Designing an antibody Fv against ribosome-binding factor A

The target is ribosome-binding factor A from Spiroplasma: MANQKIARTEKWMKIEITNILKIKAKNPKFSDITITDVKLTNDLSYATITWYLYNQDQSKIKEISQELENVKGFCRRELAQISSAYKVPQLRFKYDQTIEEADRIESILNKLKEEK

The starting Fv, numbered sequentially along each chain: VH: EVQLVESGAEVKKPGASVKVSCKASGYTFTGYHMHWVRQAPGQRLEWMGWINSKNGTTKYSQKFQDRVTITRDTSASTAYMELSSLRSEDTAIYYCARLFDDFFNIDDDDDDDDEAYWGQGTLVTVSS VL: QSALTQPASVSGSPGQSITISCTGTSSDDDVFDLISWFQQHPGKAPKLMLYDVSSRASGVSSRFSGSKSGNTASLTISGLQAEDEADYYCSSIAAYQVIVFGGGTKLTVL

Predicted structure:
Amino acid sequence: MANQKIARTEKWMKIEITNILKIKAKNPKFSDITITDVKLTNDLSYATITWYLYNQDQSKIKEISQELENVKGFCRRELAQISSAYKVPQLRFKYDQTIEEADRIESILNKLKEEK
Amino acid sequence: EVQLVESGAEVKKPGASVKVSCKASGYTFTGYHMHWVRQAPGQRLEWMGWINSKNGTTKYSQKFQDRVTITRDTSASTAYMELSSLRSEDTAIYYCARLFDDFFNIDDDDDDDDEAYWGQGTLVTVSS
Amino acid sequence: QSALTQPASVSGSPGQSITISCTGTSSDDDVFDLISWFQQHPGKAPKLMLYDVSSRASGVSSRFSGSKSGNTASLTISGLQAEDEADYYCSSIAAYQVIVFGGGTKLTVL
């Protein structure tokens, strides 16, 4: 029951954080990112929010990473408006290197197909 | 046990307003949202909005946002839904419901987060 | 905004299995991780049958099961019985906890 509730909350947070960043934050740098995962600690103290930027250079990833760190408090206040709970987790944003590596491999494979 | 008891049926004329009450018991009222859902005869369920019972924040369906007001009285454990500028197509059964808990409230001793609770429904008839 | 499409009706004979589908607009599979199913008999409030795609609500028979694939969720009722004749609604949770209901499916047991 507790693990199912944490998993349910993670799925809900993914929906809500996506909406907060793309709609409520009014920062055009967030329009191109995708939230790929949310993981909560069992006591709800921390949420790790994994994000990805398709087909963008690495300098933009660093810039967006700093912008995300700057909006943690805003995201927590928006979640608190919805929540009846006494506690909203601290947020950590992490770039999703797994998807980035898969995109690199696919690009290499596409180049090989064109050369063959 | 968790119960949601709504006020009685109403008959209204077009252009009037109706206010339906929903008294909750058997759980911590401020720990959950209260939703309002209506159903016209033979029609689908329509979500109208929710209220955060703790802080009074509301969210309304775009269809109803210009005419619906949802409020609550925490001391009475009661939610209210008011629909204004009534038309004949507003004839429906109006339900209050506790559909989902607060997602951040994991250690609730009333472990019924896998349940939904509905009021008995309030028939509102709008006729000239 | 997400809309949920269900067939208007399905029918089956006692003892058979039937499946009711619920298809959303294809924007994000994560919305379909929070799909619920409600049963509604005439004149009564809806009753929660399944939540989170496949989890049964308390007291619900194991004859009711749920699944999803992509943007389609399915409710399957095995060993169909006369009391299963009802309307069935899927619902999802969108951003800001907006609730979306499907159009409903009338199940007839012949």

All structures and binding effects described here are computed predictions, not measurements.

The starting design is the first baseline for comparison. What follows from VH G31W, where the CDR-H1 glycine only grazes target S84?

Prediction: Affinity is about the same. The tryptophan also just grazes S84, and VL Y96 gains a hydrogen bond to target Q81. The added bulk apparently finds little to rest against.

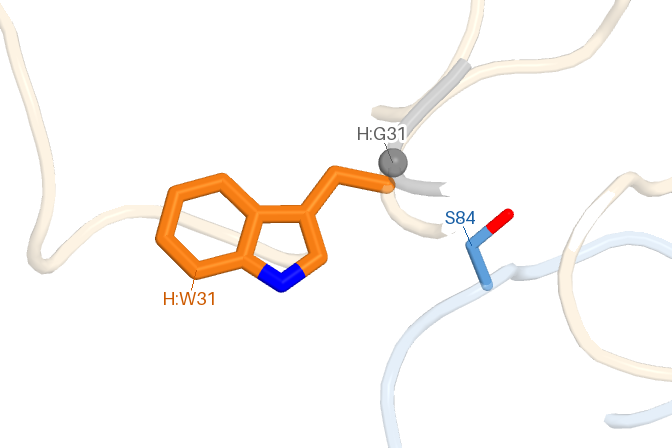
VH G31W near target S84, with the old side chain gray, the new one orange and the target blue. The close-ups each come from a single predicted structure, whose polar contacts are dashed; the discussion ignores those that don't recur across predictions.

In CDR-L3, VL A94 lightly brushes target I15 and E16. What does A94N do?

Prediction: Affinity decreases sharply, and the baseline stays. The mutant cannot be placed reliably on the target, so contacts offer no explanation. A larger, polar side chain may disturb the loop's shape.

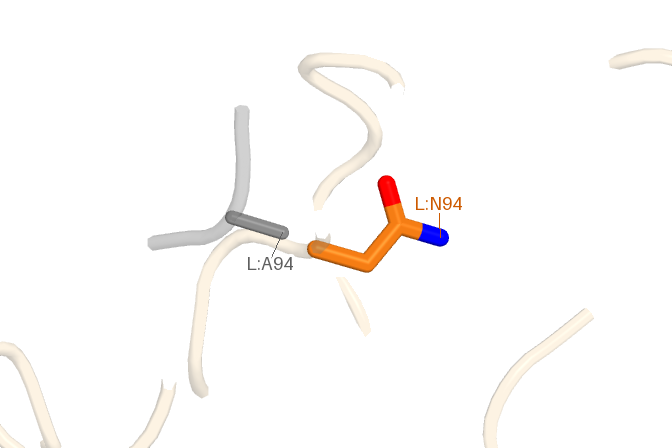
VL A94N, with no target residue close enough to draw.

VH N55 in CDR-H2 skims target A80, Q81 and S83, while VH F104 in CDR-H3 lies against target T9, W12, M13, L79, S83, V88 and P89. How do N55T and F104L fare together?

Prediction: The pair leaves affinity essentially unchanged and is not kept. T55 has no lasting contact, L104 retains W12, S83, V88 and P89, and VH F100 leaves target R8. A smaller hydrophobic residue seems adequate for this largely nonpolar patch.

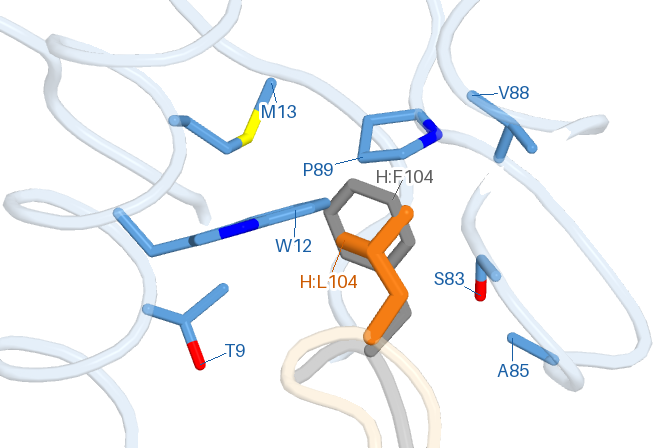
VH F104L with target T9, W12, M13, S83, A85, V88 and P89.

VH F103 rests on target R8, T9 and W12, with a backbone hydrogen bond to T9, and VL D33 in CDR-L1 touches target K11. What if VH F103Y is combined with VL D33T?

Prediction: Affinity holds level, as does the baseline. Y103 reproduces the phenylalanine's contacts, probably because the ring is preserved. T33 only grazes target I15, while VL Y96 reaches target K24.

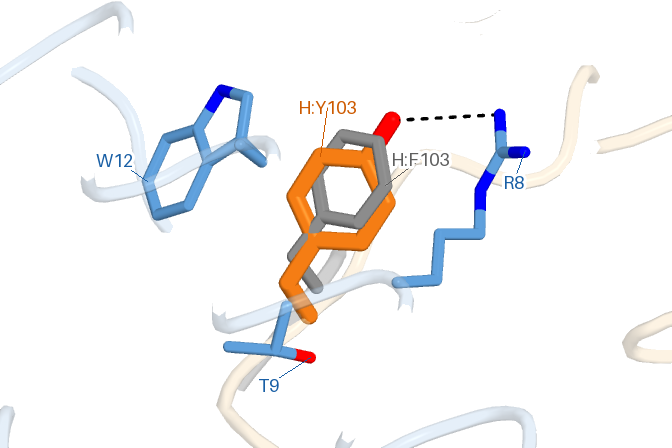
VH F103Y with target R8, T9 and W12.

Does VH I106L matter, given that this CDR-H3 isoleucine meets target K5, I6 and L44?

Prediction: There is no appreciable change in affinity, and the edit is dropped. Leucine keeps K5 and L44 but not I6, and VH F100 loses target R8. Either aliphatic shape appears to serve.

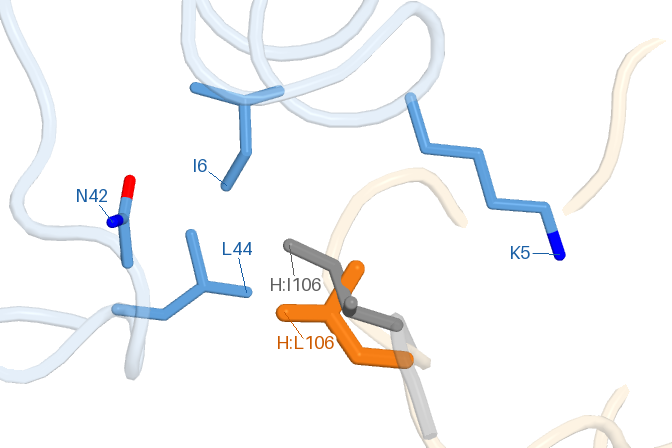
VH I106L with target K5, I6, N42 and L44.

VH F104 covers the patch around target W12, and VL D30 in CDR-L1 forms a salt bridge with target K14. What comes of VH F104W with VL D30N?

Prediction: Affinity stays close to the baseline, which is retained. W104 trades target L79 and V88 for L44 and A85. N30 touches K14 and target I15 without the salt bridge, and VH K54 no longer rests on target S84. The patch seems to accept varied sizes, though the edits could offset each other.

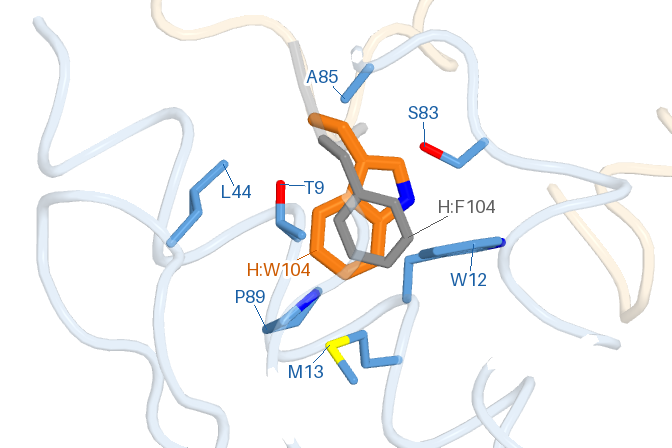
VH F104W with target T9, W12, M13, L44, S83, A85 and P89.

VL Q97 in CDR-L3 contacts target W12 and I82, and its backbone bonds to target E16. What happens when VL Q97L accompanies VH F104L, at the phenylalanine beside W12?

Prediction: Affinity increases, and both edits enter the baseline. L97 keeps the glutamine's contacts, while L104 touches target W12, S83 and P89. VL D33 gains a salt bridge to target K11, and VH H33 stops resting against I82. Leucine plausibly suits the nonpolar W12 and I82 better than glutamine does. The earlier neutral mutant containing F104L points toward Q97L, but neither edit is tested alone.

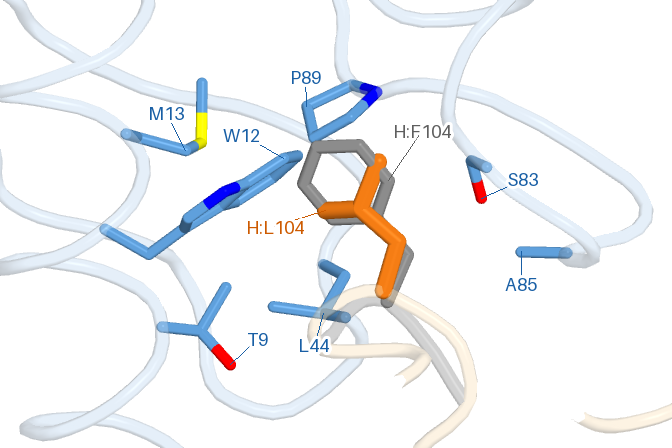
VH F104L with target T9, W12, M13, L44, S83, A85 and P89.

In this baseline, VH D102 in CDR-H3 has no persistent target contact, and VL D33 pairs with target K11. What is the effect of VH D102F plus VL D33L?

Prediction: Affinity decreases, so both are discarded. F102 takes up target R8, T9 and W12, while VH F103 shifts from R8 and T9 toward target S83, S84 and A85. L33 meets target I15 instead of K11, and VH N52 loses its bond to the target I82 backbone. The new ring may displace a well-seated neighbor, although removing acids near a basic helix could also hurt.

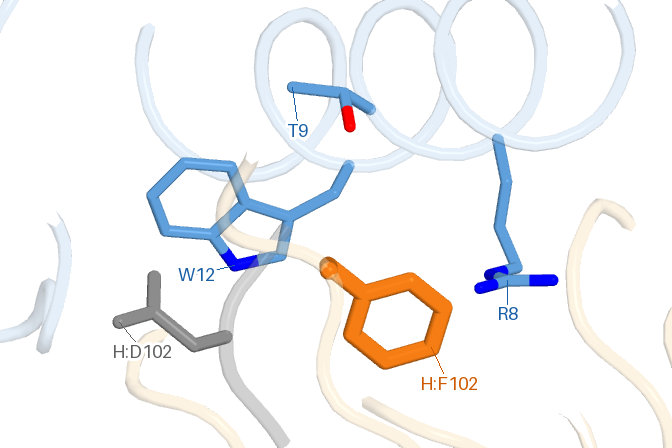
VH D102F with target R8, T9 and W12, the old binder overlaid on the new pose.

VH W50 in CDR-H2 now just brushes target I82, and VH F103 lies along target R8, T9 and W12. How does the mutant with W50F and F103L compare?

Prediction: A decrease in affinity leaves the baseline in place. F50 makes no stable contact. L103 keeps R8, W12 and the backbone bond to T9 but no longer lies against T9. VH N52 and VL L97 lose I82, and L97 also loses its bond to target E16. Shrinking both side chains may loosen the fit, though their effects cannot be separated.

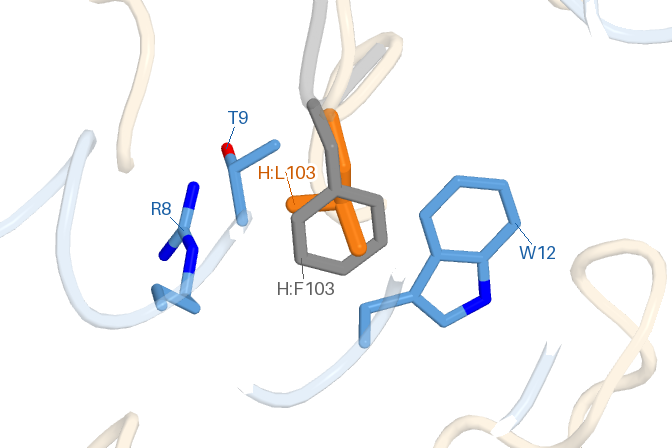
VH F103L with target R8, T9 and W12.

VH D113 in CDR-H3 makes a salt bridge with target K5. Where does D113F leave affinity?

Prediction: Affinity remains comparable, and the edit is not adopted. The ring spreads across target M1, Q4, K5 and R8, while VH D111 reaches M1 and the VH D102 backbone bonds to K5. These contacts may merely compensate for the lost charge pair.

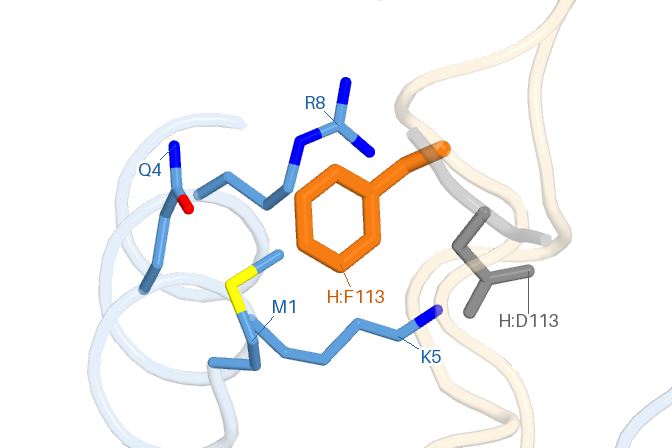
VH D113F with target M1, Q4, K5 and R8.

VL Y96 in CDR-L3 leans on target I82 and bonds through its backbone to target E16. What does Y96G bring?

Prediction: Affinity hardly moves, so the tyrosine stays. Glycine preserves the E16 bond, which needs no side chain. VL L97 and VH N52 also lose I82, and the VL D33 salt bridge goes, but VH W50 settles against I82, perhaps making up for the ring.

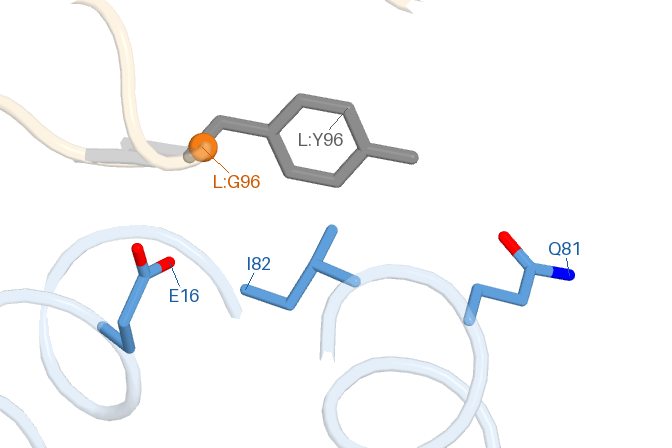
VL Y96G with target E16, Q81 and I82.

VH N105 in CDR-H3 skims target K5 and A85, and VL D30 pairs with target K14. What results from VH N105S with VL D30N?

Prediction: The mutant roughly matches the baseline in affinity and is set aside. The S105 backbone bonds to K5, and N30 touches target I15. The salt bridges to target K14 and K11 disappear, as do the contacts of VH N52 with the target I82 backbone and VH D113 against K5. Those salt bridges may contribute little, as is common for charge pairs exposed to water.

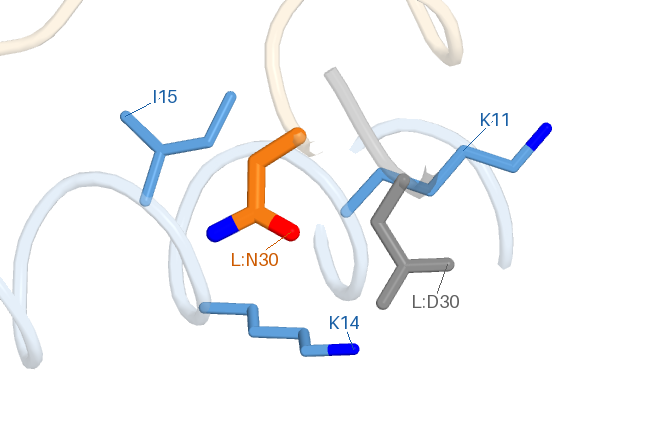
VL D30N with target K11, K14 and I15.

VH H33 in CDR-H1 hydrogen bonds to the backbone of target I82. How does H33N perform?

Prediction: Affinity increases, and H33N joins the baseline. Asparagine keeps that bond and adds one to target S84. VH W50 closes against I82 and VL Y96 reaches target K24, although VL D33 loses its salt bridge and VH D113 no longer leans on target K5. The compact amide, able to both donate and accept hydrogen bonds, probably fits this polar spot better.

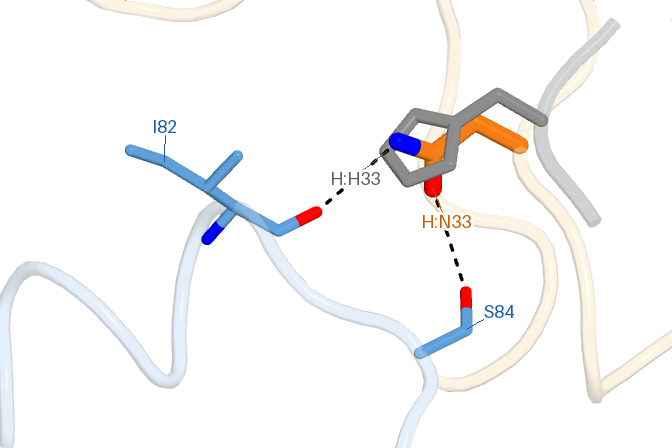
VH H33N with target I82 and S84.

VL D30 touches target K14 and I15 and still forms the K14 salt bridge. What does D30G do?

Prediction: Affinity is much as before, and the baseline stands. Glycine only grazes I15, while VH I106 gains contact with target D43. As with the D30N mutants, the K14 salt bridge appears dispensable.

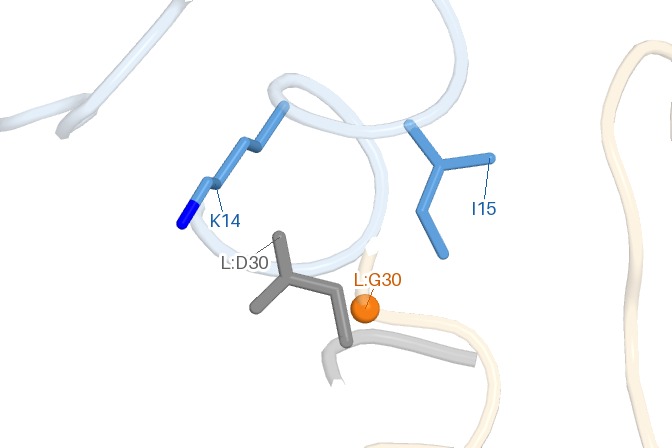
VL D30G with target K14 and I15.

The best design carries VH H33N, VH F104L and VL Q97L. Its predicted affinity is far above that of the start, with moderate confidence in the modelled interface.

Its sequence is: VH: EVQLVESGAEVKKPGASVKVSCKASGYTFTGYNMHWVRQAPGQRLEWMGWINSKNGTTKYSQKFQDRVTITRDTSASTAYMELSSLRSEDTAIYYCARLFDDFLNIDDDDDDDDEAYWGQGTLVTVSS VL: QSALTQPASVSGSPGQSITISCTGTSSDDDVFDLISWFQQHPGKAPKLMLYDVSSRASGVSSRFSGSKSGNTASLTISGLQAEDEADYYCSSIAAYLVIVFGGGTKLTVL

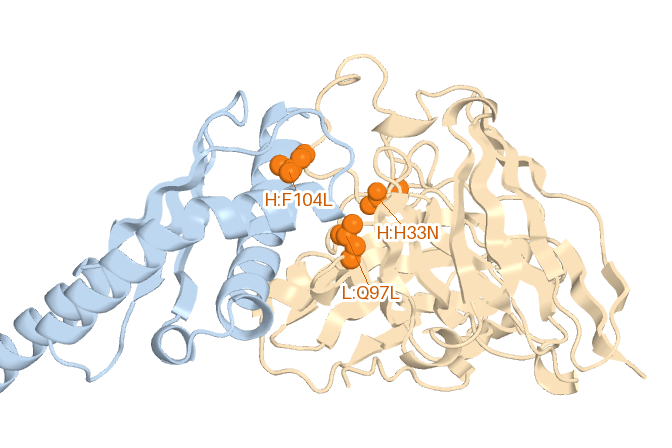
The final complex, with the target pale blue, the binder pale orange and side chains that differ from the start as orange spheres.

For this target, the predictions favor nonpolar coverage of W12 and I82, bordered by hydrogen bonds. Leucines at VH 104 and VL 97 suit that surface together, with VH 104 tolerating larger rings. An aromatic residue at VH 103 lies along target R8, T9 and W12, and tryptophan at VH 50 supports target I82. Asparagines at VH 33 and 52 engage target S84 and the neighboring backbone, while the CDR-L3 backbone holds target E16.

The salt bridges from VL D30 and VH D113 look optional, and extra bulk at VH 31 brings no predicted gain. The predictions argue most strongly against replacing the small VL A94 with asparagine. They also disfavor pairing VH D102F with VL D33L, and shrinking VH W50 and F103 together.